Client: The target is a polyisoprenoid-binding protein from Roseibium: MHTVKLIAATALLPLVFGSLPATAATWDVDEAESKLGFEVKQGDGTVKGTFPDWSASIDLDPTALETAVITAQVQTTTINTGVAEVDSMLPGADFFDVNTFPVAEFLSQNVRLVGGNNYEADGTLSVRGIVHPAKLTFTLDIDGNKAHAVGEAKVKRLDYDIGKTVNSDTLGNVVTVSFDLKAVQQ

The starting minibinder is: MSSDELDFEGMSKKEIIKELKKVFKELQSNDSEEEVKEFEDNLKKSTKKDMEPEWRFLIAIRNARQ

Predicted complex (target, then binder):
């Protein structure tokens, strides 16, 4: 008779105390307030441009960086330097080859704090269907549910066969990709 | 069309190299003689067809900076 009462109390406790696993914080990028640009040395000056059409998926909890996931996609056909002839060349087979490879993609593998508000994200960059390691370096400022990330990646264009027919003496190999992102926590 | 427009297709390889060398020097104010020679020597190893992207790129940049 006494054993029946104990079983009923035990069964209720497991069902009541089931807790959800902790989830990474998810951020919605404000594309209107965010910018993705690049620059590369050319002679004494630079070639500068923007990538107007891009998106990012960001799961990042600063207190649990091992769970962070960053992905970004760039529609390379929308590249804009403001120099008409260059803008006509960059989508072509010698550069981005956008008819074959319309999207460049970054996938994070490891996000870490390096000190203060400075972060690094190691991952892979795919351009022209060619994949290489890449690193983002950025500052991250969080104020309530708002985040502001400012950073860059150094990309060797010749590793992706971008503009192989333009000598590195005339167009630098290292492209600085810069970003200034604003996001709101879901 | 401007009197400064050049016709890549109608130019010889020698004429293309001469013009590219001129534009290279205009865009790099601190050229050494060695840097110019190396640039020219690399062009001499290329075919005319393979020089067309560099031609289009350098001419476009020079024209944008005028």
């Amino acid at each position: 008779m006494h054993t029946v009462k104990l079983i009923a109390a035990t069964a209720l406790l497991p069902l009541v105390f089931g807790s959800l696993p902790a989830t990474a914080a998810t951020w919605d990028v404000d594309e209107a307030e965010s910018k993705l640009g690049f620059e590369v040395k050319q002679g004494d000056g630079t070639v500068k441009g923007t990538f107007p059409d891009w998106s990012a998926s960001i799961d990042l909890d600063p207190t649990a960086l091992e769970t962070a996931v960053i992905t970004a996609q760039v529609q390379t056909t929308t590249i804009n330097t403001g120099v008409a002839e260059v803008d006509s060349m960059l989508p072509g087979a010698d550069f981005f080859d956008v008819n074959t490879f319309p999207v460049a993609e970054f996938l994070s593998q490891n996000v870490r704090l390096v000190g203060g508000n400075n972060y690094e994200a190691d991952g892979t960059l795919s351009v022209r269907g060619i994949v290489h390691p890449a690193k983002l370096t950025f500052t991250l400022d969080i104020d309530g549910n708002k985040a502001h990330a400012v950073g860059e990646a150094k990309v060797k264009r010749l590793d992706y066969d971008i503009g192989k027919t333009v000598n590195s003496d005339t167009l630098g190999n290292v492209v600085t990709v810069s970003f200034d992102l604003k996001a709101v926590q879901q | 069309m401007s009197s400064d427009e050049l016709d890549f297709e109608g130019m010889s390889k020698k004429e293309i190299i001469k013009e590219l060398k001129k534009v290279f020097k205009e865009l790099q104010s601190n050229d050494s003689e060695e840097e110019v020679k190396e640039f020219e020597d690399n062009l001499k190893k290329s075919t005319k067809k393979d020089m067309e992207p560099e031609w289009r790129f350098l001419i476009a940049i020079r024209n944008a900076r005028q």

Consultant: All structures and binding changes discussed here are computed, and none is confirmed by measurement.

Client: Any binding penalty from Gln28→His/Ser29→Asn/Phe57→Val/Ala60→Trp in the binder?

Consultant: Yes, a predicted penalty, and the mutant has no reliable pose. In the starting design, our baseline, Ser29 hydrogen-bonds to target Asp44, and Phe57 lies against target Gln42, Val86, Met89, Val166 and Leu171. Valine may underfill that largely hydrophobic patch, but any of the mutations could contribute.

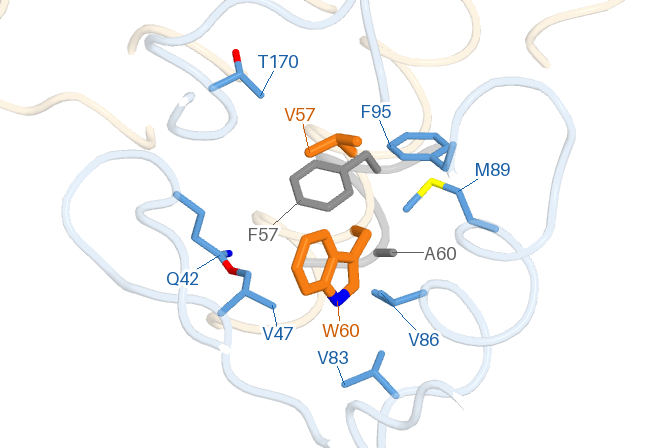
Phe57→Val/Ala60→Trp near target Val86 and Met89, with old side chains gray, new ones orange and target residues blue. Only one of the repeated predictions is pictured each time, with dashes for its possible hydrogen bonds; some don't hold up in repeat predictions, and the text doesn't count them.

Client: Does Phe24→Leu/Arg56→Phe/Phe57→Leu/Ala60→Leu improve recognition of the target?

Consultant: No, predicted recognition worsens sharply, with no dependable placement. Phenylalanine cannot reproduce Arg56's salt bridge to target Glu85 or its hydrogen bond to target Ser88, which is one possible cause.

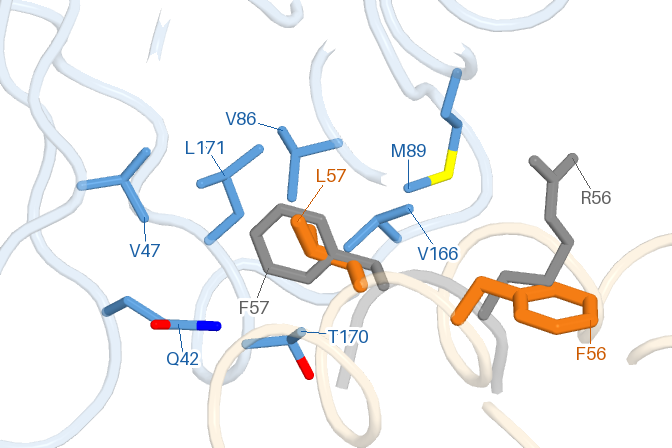
Phe57→Leu/Arg56→Phe near target Val86, Met89 and Val166.

Client: Does Phe57→Leu/Leu58→Arg/Ile61→Met/Arg65→Asp retain less affinity than the baseline?

Consultant: No, predicted affinity is about the same, so the baseline stays. Leu57 still covers the hydrophobic patch, Arg58 hydrogen-bonds to target Thr170, and Met61 meets target Gln42. These may offset the loss of Arg65's hydrogen bonds to target Gln42 and Thr46. Apparently position 57 need not be aromatic.

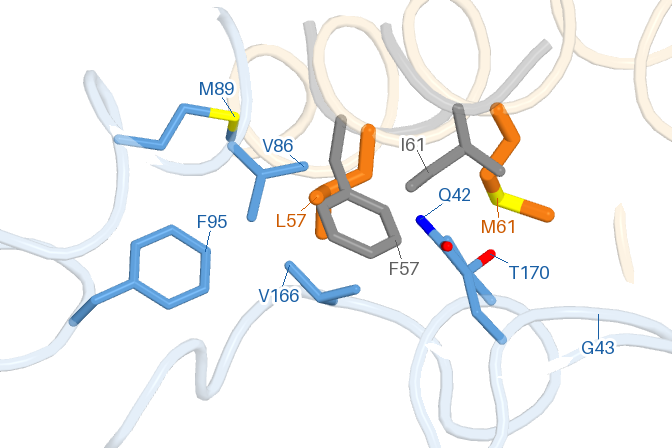
Phe57→Leu/Ile61→Met near target Gln42, Met89 and Phe95.

Client: Is Ser29→Lys/Pro53→Glu/Glu54→Asn/Arg65→Leu favourable for binding?

Consultant: No, it is predicted to be very unfavourable, and the pose is uncertain. It replaces the binder's hydrogen-bonding partners for target Asp44, Thr170 and Gln42 all at once. Glu53 could also be repelled by target Asp94.

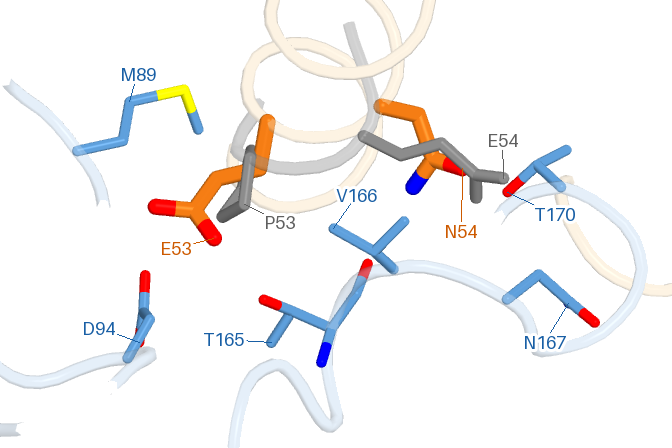
Glu54→Asn/Pro53→Glu laid onto the baseline pose, near target Asp94 and Thr170.

Client: Is Leu27→Phe/Phe57→Gln/Leu58→Val/Arg65→Glu harmful or helpful to the complex?

Consultant: Very harmful in the prediction, which finds no convincing arrangement. Polar glutamine seems ill suited to Phe57's greasy surroundings, and valine, a poorer helix former, may lose Leu58's contact with target Thr170. Their effects cannot be separated from the rest.

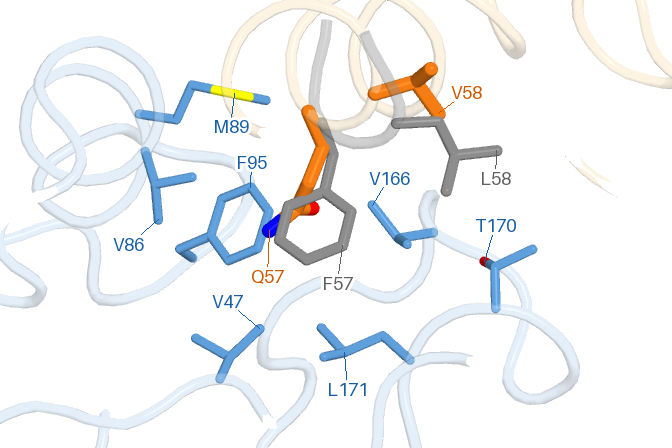
Phe57→Gln/Leu58→Val laid onto the baseline pose, near target Met89, Val166 and Thr170.

Client: Does Phe39→Tyr carry a binding penalty?

Consultant: None; it's a predicted bonus, and this becomes the baseline. On the binder's second helix, Phe39 touches target Thr170, while tyrosine also reaches target Asn167. Its hydroxyl plausibly suits this polar loop. Binder Glu38 also no longer sits near the like-charged target Asp169.

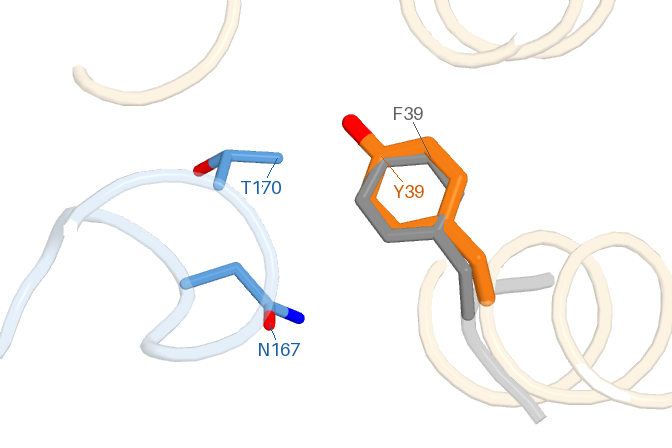
Phe39→Tyr beside target Asn167 and Thr170.

Client: Is recognition improved by Gln28→Asn/Asn42→Asp/Phe57→Met/Ala64→Tyr?

Consultant: Yes, predicted recognition improves, and all four carry forward. Met57, on the third helix, gives up target Gln42 and Leu171 but adds Phe95 and Thr170, perhaps because it flexes to fit. Asn28 rests against target Asp169 without glutamine's hydrogen bond, Tyr64 keeps alanine's contact with target Val83, and binder Asp42 has no steady partner. No single mutation can claim the gain.

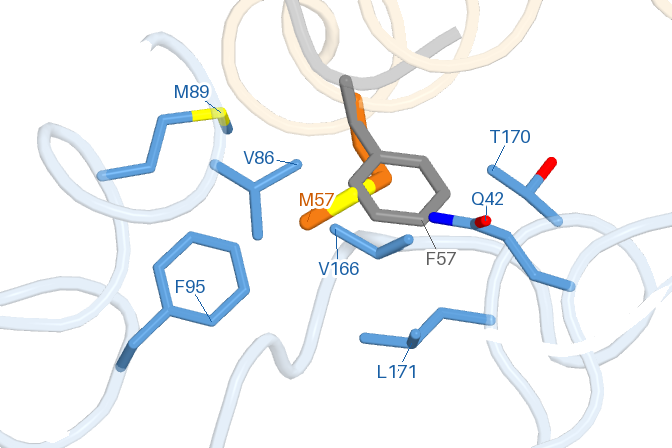
Phe57→Met among target Val86, Met89, Phe95 and Val166.

Client: Does Ser29→Arg/Asn30→Ser/Pro53→Thr/Arg65→Leu hold less affinity than this baseline?

Consultant: Yes, it is predicted to hold less. Arg29 keeps the backbone hydrogen bond to target Asp44 but lacks serine's side-chain bond, and Leu65 loses arginine's bond to the target Gln42 backbone. Ser30 still only grazes the target. Thr53 gains a hydrogen bond to target Asp94, apparently too little compensation.

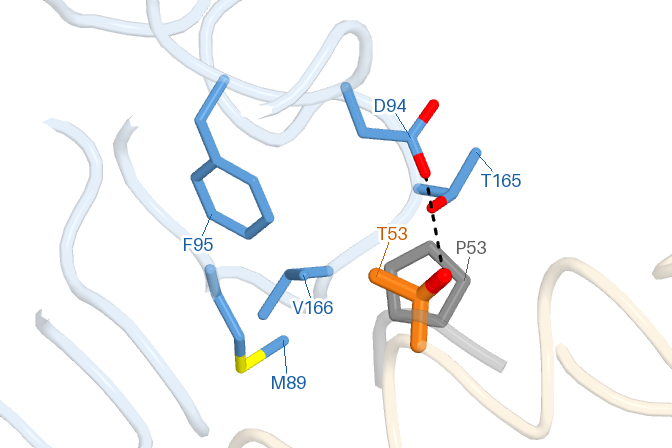
Pro53→Thr beside target Asp94 and Phe95.

Client: Would Asn28→Arg/Glu54→Asn/Leu58→Trp/Ile61→Tyr be a favourable change?

Consultant: No, the prediction is strongly unfavourable. Arg28 approaches target Lys41, a like charge, and the Arg65 bond to target Gln42 disappears, perhaps as bulky Trp58 and Tyr61 press in near target Gly43. Yet Asn54 preserves glutamate's links to target Asn167 and Thr170, and new hydrogen bonds form, so contacts explain the drop only partly.

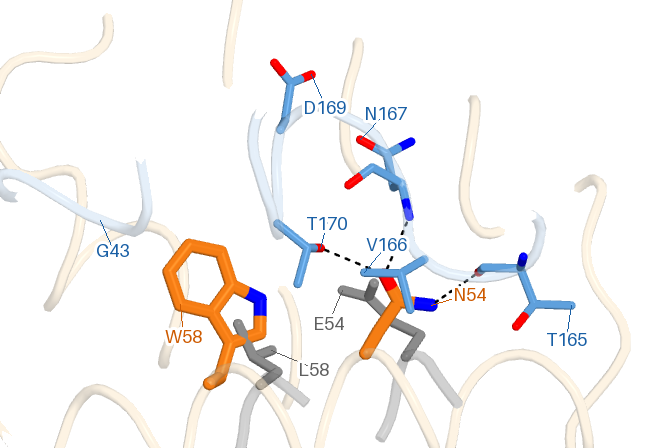
Glu54→Asn/Leu58→Trp near target Gly43, Asn167 and Thr170.

Client: Does Phe24→Trp/Asp31→Asn/Glu54→Lys/Arg65→Ala help or harm the complex?

Consultant: It does great harm in the model, leaving no trustworthy pose. Lysine cannot accept hydrogen bonds as Glu54 can from the target's Asn167 backbone and Thr170, and alanine removes Arg65's reach to target Gln42. Either loss could matter, as could a larger ring against target Asp169.

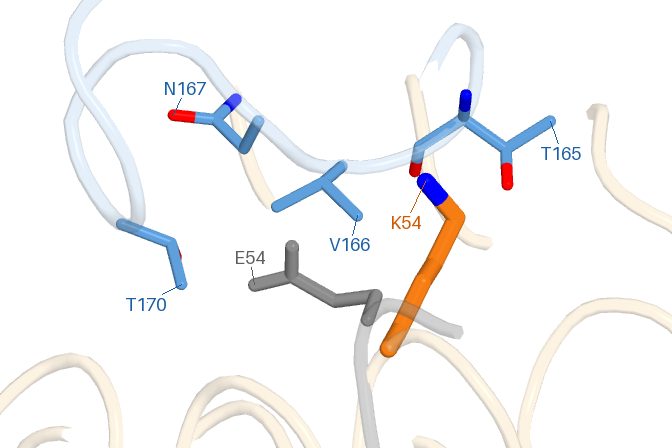
Glu54→Lys laid onto the baseline pose, near target Asn167 and Thr170.

Client: Any penalty from Asp50→Glu?

Consultant: None predicted, and no bonus either, so we keep aspartate. Both residues hydrogen-bond to target Thr165 through their backbone, which probably makes the extra side-chain length irrelevant.

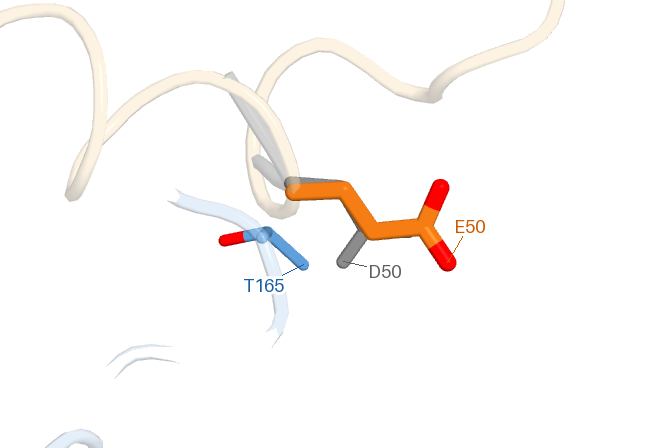
Asp50→Glu beside target Thr165.

Client: Does Glu5→Asp/Pro53→Glu/Glu54→Ile/Arg56→Asp confer better recognition?

Consultant: No, computed recognition is much worse, and the binder's placement is unresolved. Position 5 has no steady target contact to lose, but Ile54 cannot make glutamate's hydrogen bonds. Glu53 and Asp56 would also bring negative charge toward target Asp94 and Glu85, so repulsion is plausible.

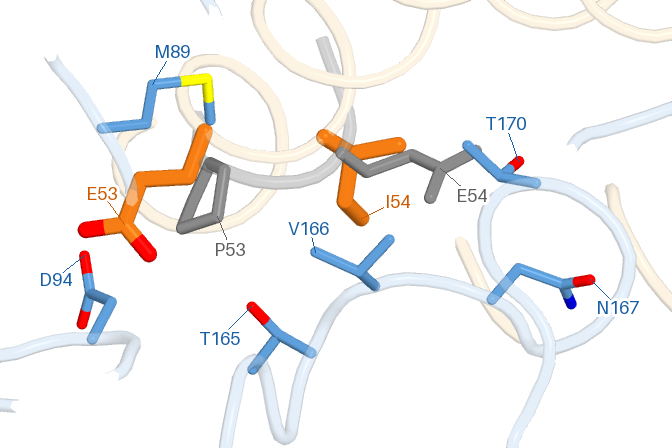
Glu54→Ile/Pro53→Glu laid onto the baseline pose, near target Asp94, Asn167 and Thr170.

Client: Does the Ser29→Pro mutant retain less affinity?

Consultant: Yes, less by prediction. Proline has neither a hydroxyl nor a backbone NH, and both of this loop residue's hydrogen bonds to target Asp44 vanish. Binder Leu27 loses its backbone bond to Asp44 too, suggesting that serine helps position the whole loop.

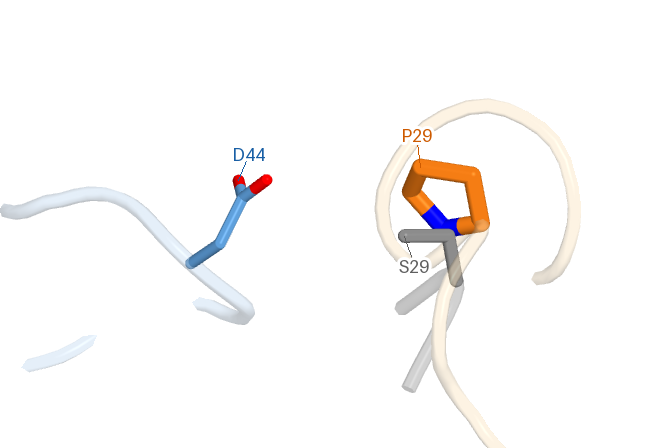
Ser29→Pro beside target Asp44.

Client: Is Asp31→Phe favourable?

Consultant: No, it is predicted to be highly unfavourable. Phenylalanine packs against target Asp169 and removes a like-charge pairing, but Ser29 loses both bonds to target Asp44. The ring probably rearranges the binder loop, costing more than the charge relief gains.

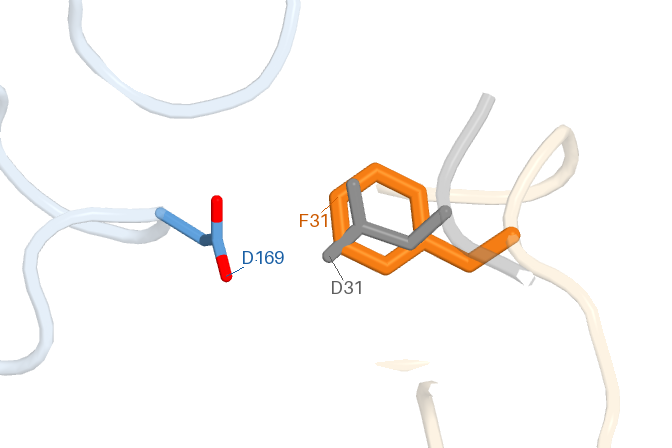
Asp31→Phe beside target Asp169.

Client: Is Ser46→Leu/Pro53→Ile/Ile61→Phe/Tyr64→Met harmful or helpful?

Consultant: Helpful in the prediction, and all four are kept. Where Ile61 touches only target Gln42 and Thr170, phenylalanine also reaches Val47, Val86 and Leu171. Leu46 gains target Thr165, Ile53 adds target Phe95, and Met64 adds target Gln42. Binder Asp42 now hydrogen-bonds to target Asn167. Broader hydrophobic packing likely outweighs the loss of Asp50's backbone bond and of Met57's contact with target Val86, though the credit is shared.

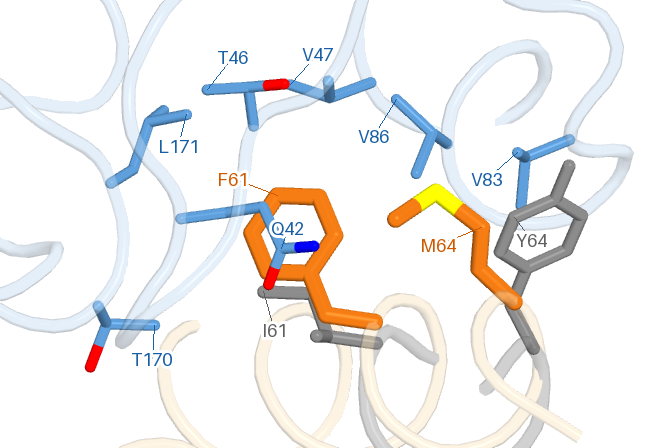
Ile61→Phe/Tyr64→Met near target Gln42, Val47, Val83 and Val86.

Client: Which design comes out best overall?

Consultant: That last mutant, with a confidently modelled interface and far better predicted binding than the start: MSSDELDFEGMSKKEIIKELKKVFKELNSNDSEEEVKEYEDDLKKLTKKDMEIEWRMLIAFRNMRQ

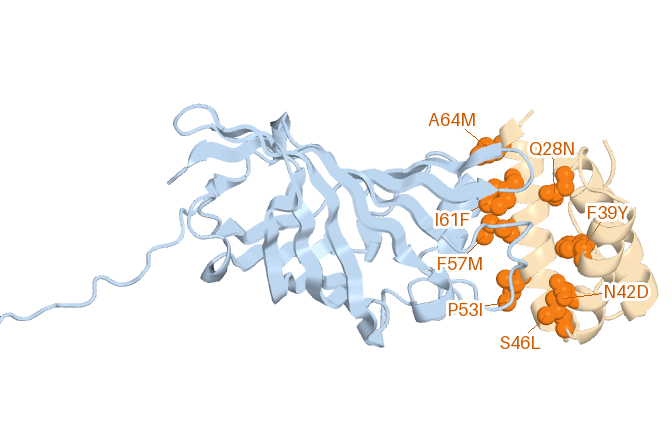
The final complex, target pale blue and binder pale orange, with side chains that differ from the start as orange spheres.

Client: What does this target want from a binder?

Consultant: The predictions favor a hydrophobic face on the third helix. Ile53, Met57, Phe61 and Met64 together cover target Val47, Val83, Val86, Met89, Phe95, Val166 and Leu171, although that support comes from combined mutations.

Around this face, they favor polar partners: Ser29 and the Leu27 backbone for target Asp44, Glu54 for target Asn167 and Thr170, and Arg65 for target Gln42, though one mutant loses Arg65 without net cost. Tyr39 beside target Asn167 is the one gain traced to a single mutation.

They argue against proline at binder position 29 and phenylalanine at 31, both of which break bonds to target Asp44. More tentatively, avoid small or polar side chains at 57 and acidic ones at 53 and 56, which face the target's Asp94 and Glu85.